# Side-chain swaps in an antibody Fv modelled against a DUF424 protein

The target was a DUF424 family protein from a Micrarchaeota archaeon, possibly a single domain of it. The site covered a lysine-bearing helical face and the neighbouring strands and loops.

Target sequence: MYINLSVRGEKRIVAACDSELLGQVFEEGGAILDLERHKSFYMGEKADAGKLGNALGKFDSANLVGKKAVGVALERGIAEKEDVKYIKKVPHLQIYRI

Starting Fv: VH: QVQLVQSGAEVKKPGASVKVSCKASGYNFRLYAMQWVRQAPGQGLEWMGEIFIILELIEYTENFKDRVTMTRDTSTSTVYMELSSLRSEDTAVYYCARWPWDLESEEDYQVWGQGTLVTVSS VL: DIQMTQSPSSLSASVGDRVTITCGASENVRNNINWYQQKPGKAPKLLIYGADDLADGVPSRFSGSGSGTDFTLTISSLQPEDFATYYCQNTYNLIYTFGQGTKVEIK

Computed backbone of the complex, before any changes:
């Protein structure tokens, strides 16, 4: 998968997307997941489960797309299955911390 | 070592069902998908579907969607594939395969089970 | 579901020959194609992923090319261990269909 770690002001942002989904567009019922238009938001460096899991140890917001990226968040207990949204069976997850 | 060990060969009659198990070891079972592929004698590979374990997210091809059920048991690290309403053309070797996270990673390899022969005969 | 069509269905070749196998997709799959080698009684072995990337441990005589809908697997100098059946596979969307296979036989 690809991970993009950024800091805006004092806020840590984790963006991650399964590699096979980048450049694709998913649309269902008026909702759109446009991973071609938003490619640069996710395109940082390649990462495995361990690297993403470490980044999710401390963050202010996370935006995760795909079964692999979302799966790491669920495995780490950072989110629940009920928090996951789907477009064309593509899971995505946005997490905000206080 | 990543290993996938499948249940033994089965002989079934037309109209019956078969349930093939695939027990995984040596990796974080919940973070991966398990795929099912079959091959009839002398024929090509046929991708049947996939289950992504932690989400229980399931895909089937059109050919199988009405007859295949995939389930998992995270406590035993086992995936099950059940094919119903068996016909003679369902005679095949059935493989489970762990799909890697990233084929570019040297640490993530595609791993296949040994195969399970299912014979459907009257 | 995306359909994958291989050509030829079979071929005969000699050791040292250059072998070319093609795979056509029913829609644009970008570079999301894998190639596999399968020998009788064995599970398939991944050769090429992402259309042109060699899997770990695969000899450099194997190469892949193409994008969009037309893809090619090339064996630059066929070796005795290369007599096998070869498959392409779509990996673009959620359904990962195989081509029908190409059997490479000794001449």

All structures and effects on binding came from computational prediction, and none was measured. Binder residues carry H: (heavy) or L: (light) and are numbered sequentially along each chain; target residues have no prefix.

Initially, CDR-H1 and CDR-H2 covered the helical stretch from K67 to E75, CDR-H3 reached M1 and A49, and CDR-L3 met Q24 and K89. Each mutant was built on and compared with the reference, the best design up to that point.

## 1. H:F52->L + L:R30->Y

H:F52 in CDR-H2 lay against K67, while L:R30 in CDR-L1 grazed G23. The mutant ranked far worse. It could not be placed reliably on the target, leaving the cause unresolved.

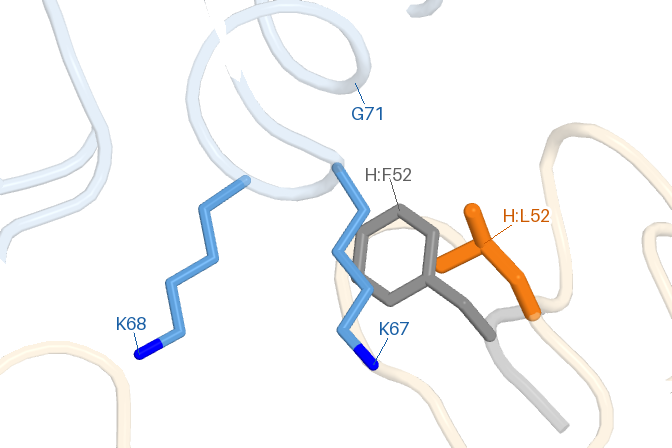
H:F52->L near K67, K68 and G71, with the old side chain gray, the new one orange and target residues blue. Each close-up shows one of several predicted models, with close polar atoms joined by dashes; the text follows the consensus of the predictions, so the two can differ.

## 2. H:W99->E + H:W101->D + H:D102->E

In CDR-H3, H:W99 had no steady partner, H:W101 covered M1, A49, K68 and V72, and H:D102 skimmed M1, S19, K46 and K68. The modelled interface improved greatly, and this mutant became the reference.

H:E99 formed a salt bridge with K67, despite lying near E20. H:E102 hydrogen-bonded to S19 and leaned on K46, while H:D101 only brushed K68. H:Y32 gained contact with K68 and H:L103 with K46 and A47, although H:E104 lost its bridge to K46. An acidic loop probably suited this lysine-rich surface better than bulky aromatics, but no swap was tested alone.

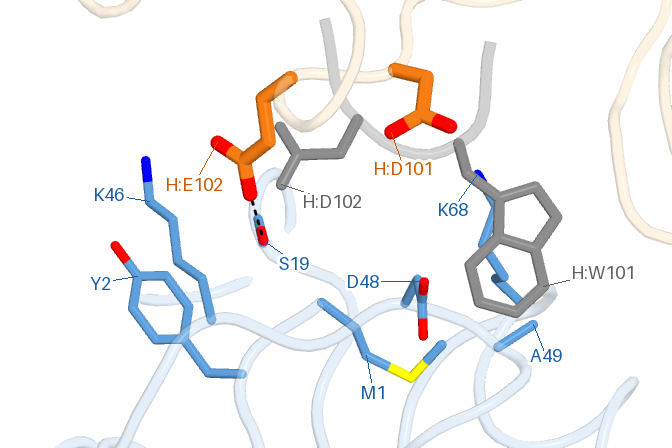
H:W101->D + H:D102->E beside M1, S19, K46, A49 and K68.

## 3. H:N28->I + H:Y32->M

In CDR-H1, H:N28 hydrogen-bonded to E75 and H:Y32 rested on K68. The pair was expected to hurt severely. No dependable complex emerged; isoleucine's inability to form a side-chain hydrogen bond may have contributed.

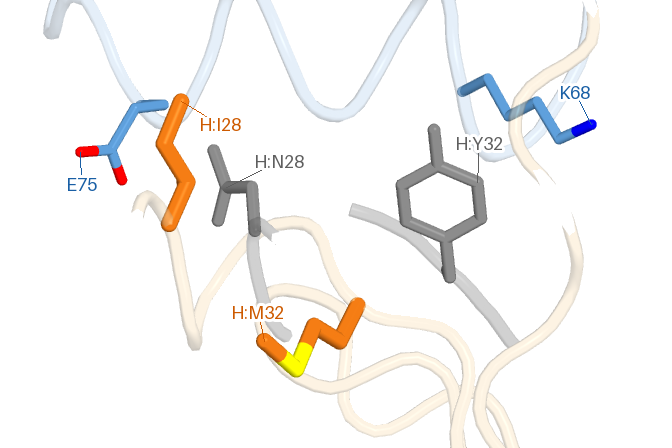
H:N28->I + H:Y32->M with K68 and E75.

## 4. H:P100->K + H:L103->G + L:L94->I

H:P100 lacked a stable contact, H:L103 lay along K46, A47 and D48, and L:L94 in CDR-L3 met K89 and V90. A large predicted loss followed.

The H:K100 backbone bonded to K68, but H:G103 made little contact and L:I94 retained only K89. H:L57 left P91, and H:I58 lost its backbone bond to K89. Removing proline while adding glycine may have made CDR-H3 too flexible.

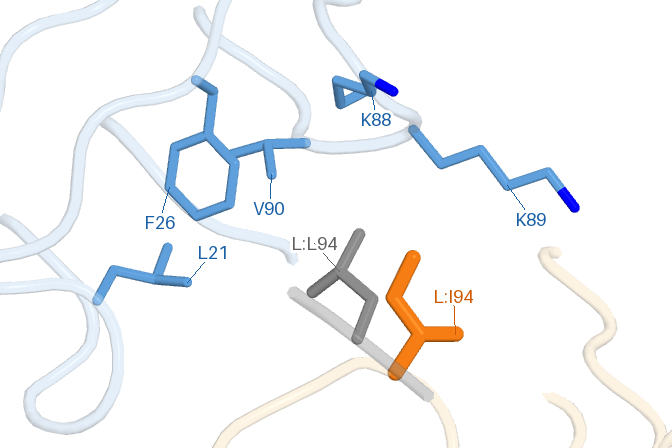
L:L94->I among L21, F26, K89 and V90.

## 5. H:L57->E + L:Y92->K

H:L57 sat against Y86, K89 and P91; L:Y92 contacted Q24 and bonded to the V25 backbone. This mutant was expected to be a much weaker binder. Its placement was uncertain, though a charged glutamate plausibly fitted poorly on the largely nonpolar Y86/P91 patch.

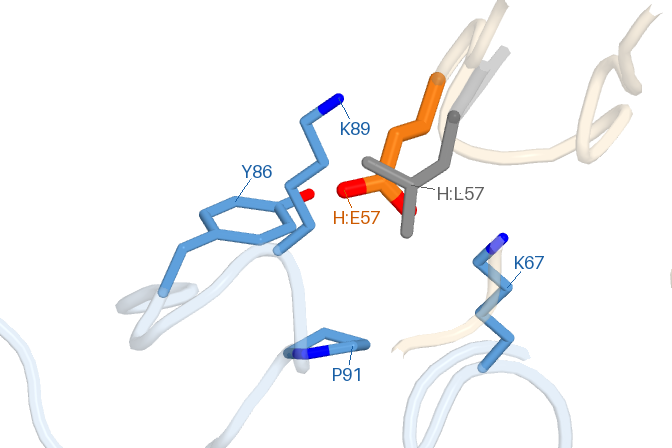
H:L57->E facing Y86, K89 and P91.

## 6. H:F52->D + L:Y92->F

H:F52 flanked K67, and L:Y92 engaged Q24 and the V25 backbone. The modelled interface deteriorated sharply.

The new residues still reached K67 and Q24, but the V25 bond disappeared, as did the contact of H:L31 with G71 and the bond from L:T91 to Q24. A bridge from H:D101 to K68 and extra packing by H:L55 did not compensate. Aspartate may have been a poor cover for the hydrocarbon stem of K67.

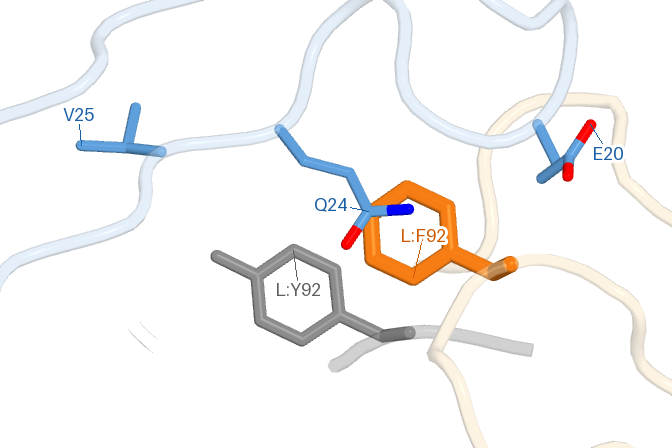
L:Y92->F near E20, Q24 and V25.

## 7. H:F52->D + L:L94->N

H:F52 adjoined K67, and L:L94 covered K89 and V90. The predicted loss was large, with no trustworthy binding geometry. Making two hydrophobic contact residues polar was a possible cause.

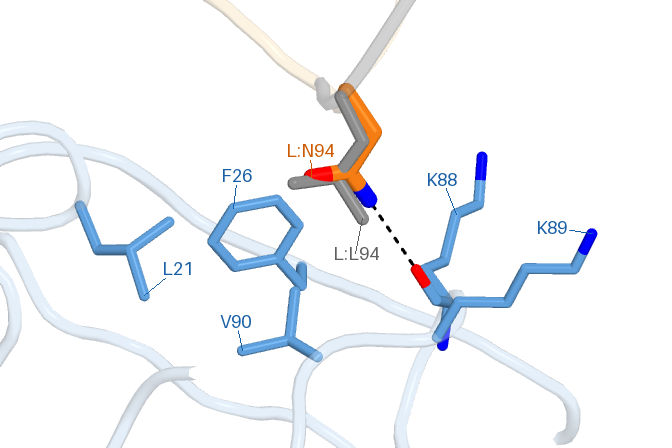
L:L94->N beside F26, K89 and V90.

## 8. H:F52->L + L:N93->D + L:Y96->H

H:F52 pressed against K67, which L:Y96 touched lightly, and the L:N93 backbone bonded to Q24. Together the swaps ranked far worse. The complex was too uncertain to show which mattered.

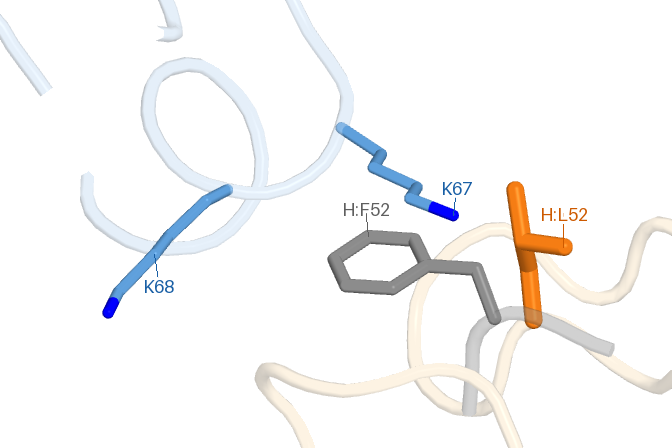
H:F52->L next to K67 and K68.

## 9. H:E102->D + L:Y92->K

H:E102 bonded to S19 and contacted K46, while L:Y92 met Q24 and V25. The swaps were expected to hurt.

H:D102 bridged to K46 but lacked the S19 bond, perhaps because it was shorter, and L:K92 scarcely reached Q24. CDR-H2 also lost contacts with Y86, P91 and K89, suggesting that the disturbance spread beyond the swapped positions.

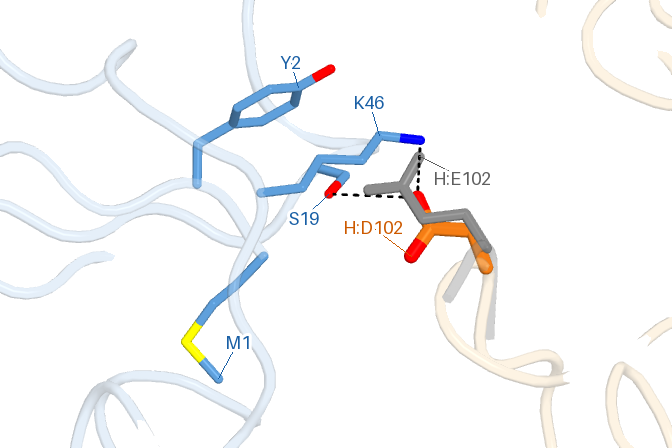
H:E102->D with M1, S19 and K46.

## 10. H:I54->V + H:L103->W

H:I54 nestled against G71, L74 and E75 and made a backbone bond to K81; H:L103 spanned K46 to D48. The mutant ranked worse.

H:V54 kept only the K81 bond, whereas H:W103 preserved its contacts and added a bond to the A47 backbone. Losses elsewhere included the bond from H:N28 to E75. The smaller valine's reduced coverage of the helix seemed the likelier cost.

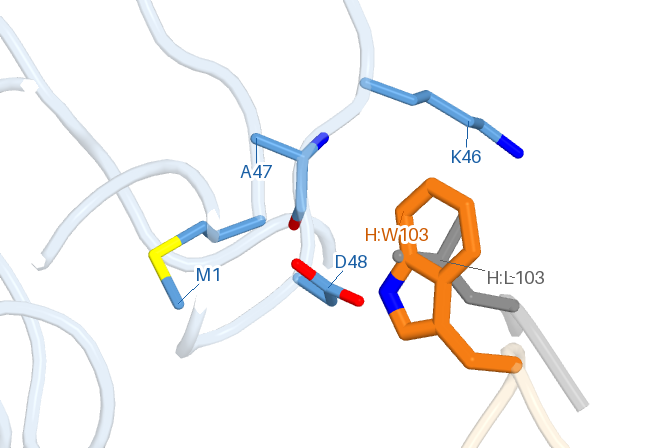
H:L103->W against K46, A47 and D48.

## 11. H:N28->T + H:E102->D

H:N28 and H:E102 hydrogen-bonded to E75 and S19, respectively. Shortening both produced a large predicted loss. Both bonds may have fallen out of reach, but no reliable structure was available to confirm this.

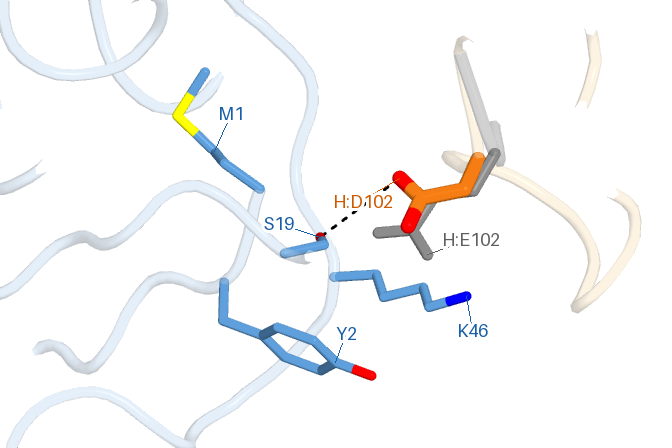
H:E102->D in the vicinity of M1, Y2, S19 and K46.

## 12. H:E99->D + L:Y92->K

H:E99 paired with K67 close to E20, and L:Y92 contacted Q24 and V25. The result was expected to be a far weaker binder.

H:D99 bridged both K67 and K68, and L:K92 stayed on Q24. H:E102 traded its S19 bond for a bridge to K68, H:L57 left P91, and H:I58 lost its K89 bond. Additional salt bridges evidently did not guarantee a better interface.

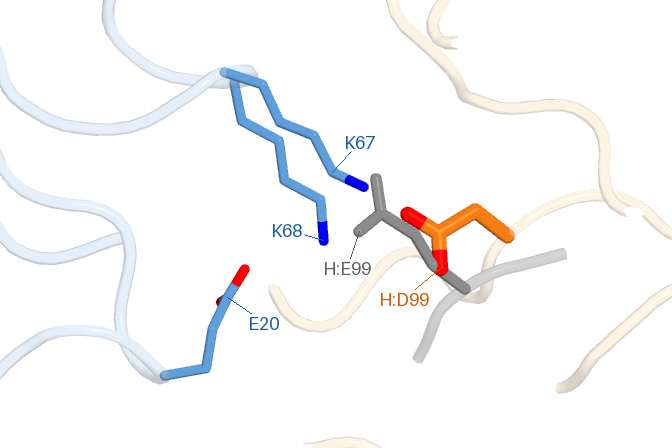
H:E99->D among E20, K67 and K68.

## 13. H:F52->T + H:L57->V + H:L103->N

H:F52 touched K67, H:L57 met Y86, K89 and P91, and H:L103 lay along K46 to D48. The ranking was essentially unchanged, and the reference was kept.

H:T52 held K67, H:V57 retained Y86 and K89, and H:N103 made only faint contact. H:L55 gained V70 and L:N32 bonded to the E20 backbone, while L:T91 and L:Y92 lost their hydrogen bonds. An aromatic ring at H:52 thus appeared dispensable in this combination.

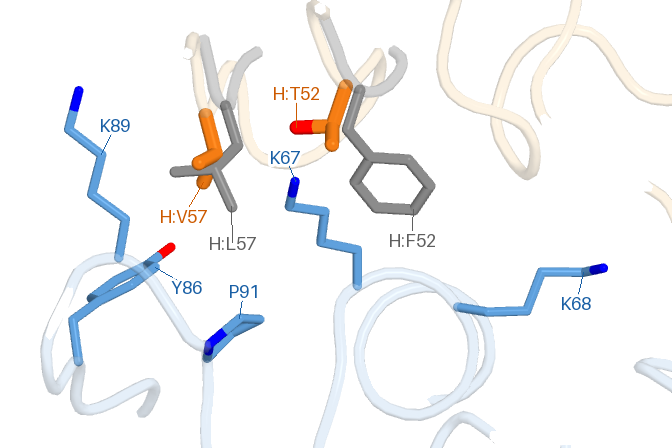
H:F52->T + H:L57->V with K67, Y86, K89 and P91.

## 14. H:L103->Y + L:N93->D

H:L103 contacted K46, A47 and D48, and the L:N93 backbone bonded to Q24. Neither a clear gain nor a loss was predicted, so the swaps were not carried forward.

H:Y103 bonded to the backbones of M1 and A47, but both L:D93 and L:T91 lacked their Q24 bonds. These changes may have cancelled out.

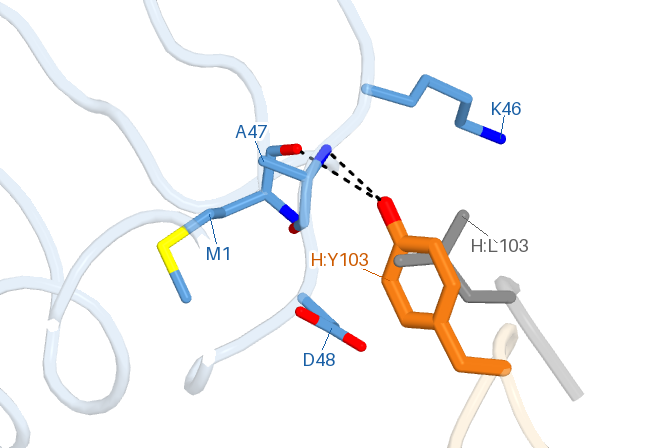
H:L103->Y near M1, A47 and D48.

## 15. H:F52->D + H:E99->D

Both residues engaged K67, H:F52 by packing and H:E99 by charge. The modelled interface deteriorated.

H:D52 hardly reached K67, and H:D99 switched to K68 while remaining near E20. H:E102 also approached E20, and H:L31 and H:I54 left G71. A looser hold on the helix, together with repulsion between acids, was a plausible explanation.

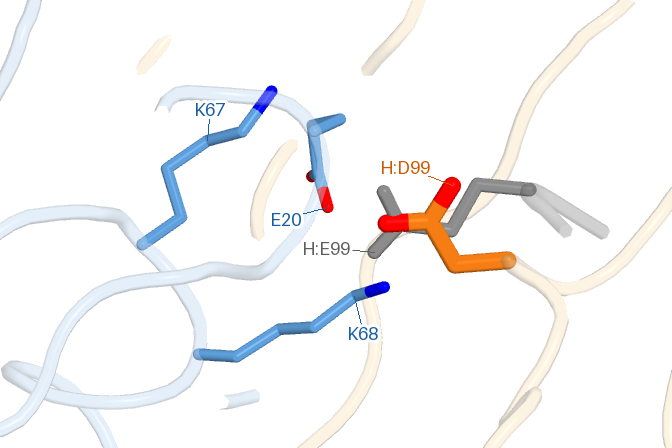
H:E99->D alongside E20, K67 and K68.

## 16. L:R30->L + L:T91->I

In the reference, L:R30 formed a salt bridge with E36, and the L:T91 backbone bonded to Q24. The pair gave a predicted gain and became the new reference.

L:L30 settled on G23, while L:I91 only grazed E20 and Q24. Both former polar contacts vanished, as did the bond from L:Y92 to V25. Nonpolar contact over the exposed glycine may have helped, although the contacts did not fully explain the gain.

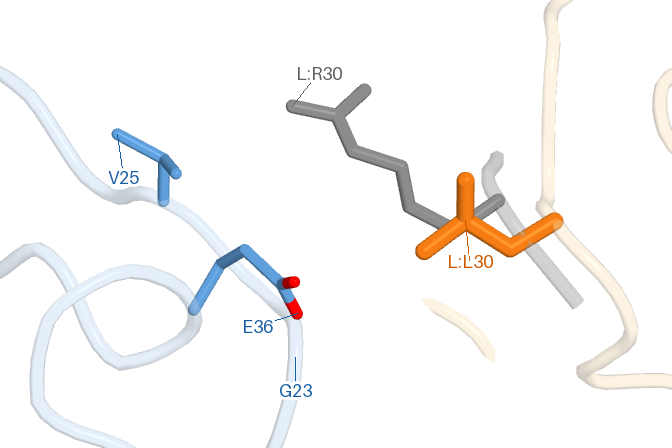
L:R30->L with G23, V25 and E36.

## 17. H:L55->Y + L:L30->R

H:L55 contacted L74 and P91, and L:L30 covered G23. This mutant ranked far below the reference and yielded no credible placement. Tyrosine may have crowded the hydrophobic patch, but its effect could not be separated from the return to arginine.

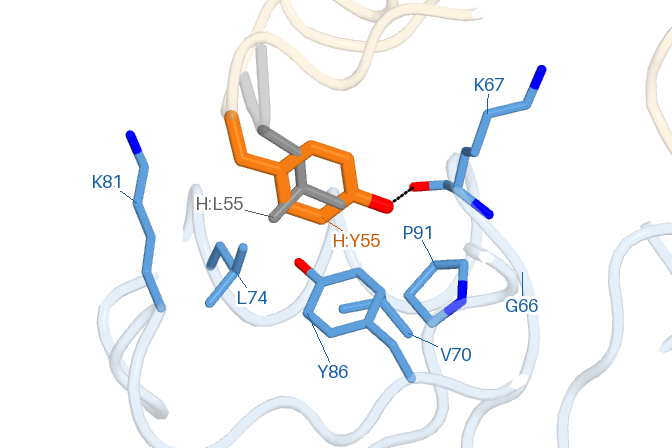
H:L55->Y amid V70, L74, Y86 and P91.

## 18. H:A33->E + L:Y92->F

H:A33 in CDR-H1 was in marginal contact with K67, and L:Y92 rested on Q24. The combination was expected to hurt greatly.

L:F92 kept Q24 and H:E33 bridged to K67, but H:E99 lost that lysine. The bonds from H:E102 to S19 and L:N93 to Q24 also broke, despite new bridges elsewhere. The added acid may have competed for a lysine that already had partners.

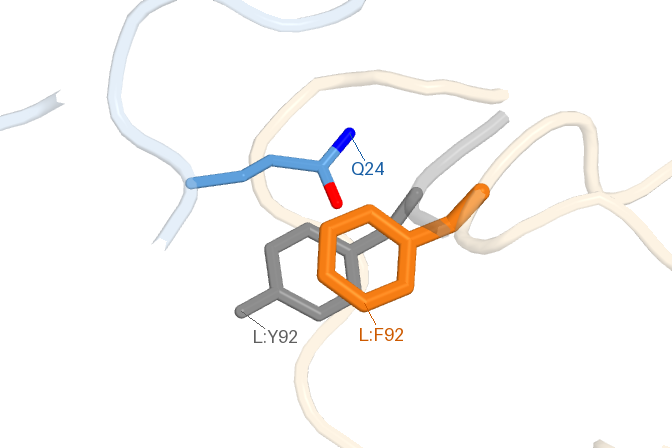
L:Y92->F beside Q24.

## Final design and target preferences

The best design was mutant 16, carrying H:W99->E + H:W101->D + H:D102->E + L:R30->L + L:T91->I. It ranked far better than the start, and its interface was predicted with moderate confidence.

Final Fv: VH: QVQLVQSGAEVKKPGASVKVSCKASGYNFRLYAMQWVRQAPGQGLEWMGEIFIILELIEYTENFKDRVTMTRDTSTSTVYMELSSLRSEDTAVYYCAREPDELESEEDYQVWGQGTLVTVSS VL: DIQMTQSPSSLSASVGDRVTITCGASENVLNNINWYQQKPGKAPKLLIYGADDLADGVPSRFSGSGSGTDFTLTISSLQPEDFATYYCQNIYNLIYTFGQGTKVEIK

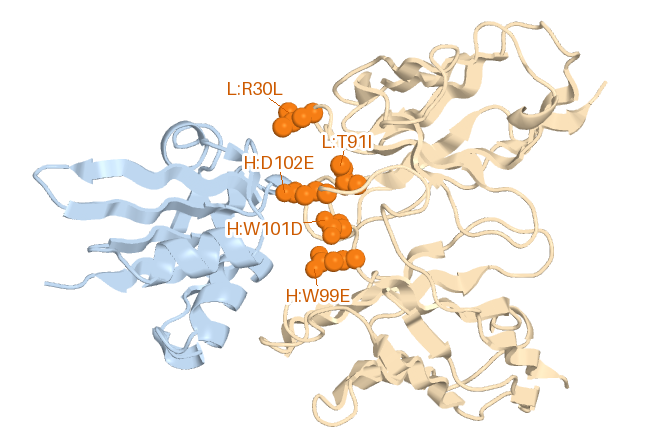
The final complex, with the target pale blue, the binder pale orange and side chains differing from the start as orange spheres.

Because swaps were always combined, preferences at single positions remained inferences. The predictions favored an acidic CDR-H3 with glutamate's reach: H:E99 paired with K67 and K68, and H:E102 bonded to S19 and the M1 backbone. H:E50 and H:F52 also engaged K67.

They also favored aliphatic side chains at H:31, H:54, H:55 and H:57 over the surface formed by G71, V72, L74, Y86 and P91, bordered by hydrogen bonds from H:N28 to E75 and from the H:I58 backbone to K89. On the light chain, the preferred arrangement placed L:L30 on G23, L:Y92 on Q24 and L:L94 on K89 and V90. Threonine at H:52, valine at H:57 and asparagine or tyrosine at H:103 were tolerated in combination.

The predictions argued against aspartate at H:99 or H:102, aspartate or leucine at H:52, replacement of H:N28, L:Y92 or L:L94, a smaller residue at H:54, a bulkier one at H:55, and further acids crowded around K67.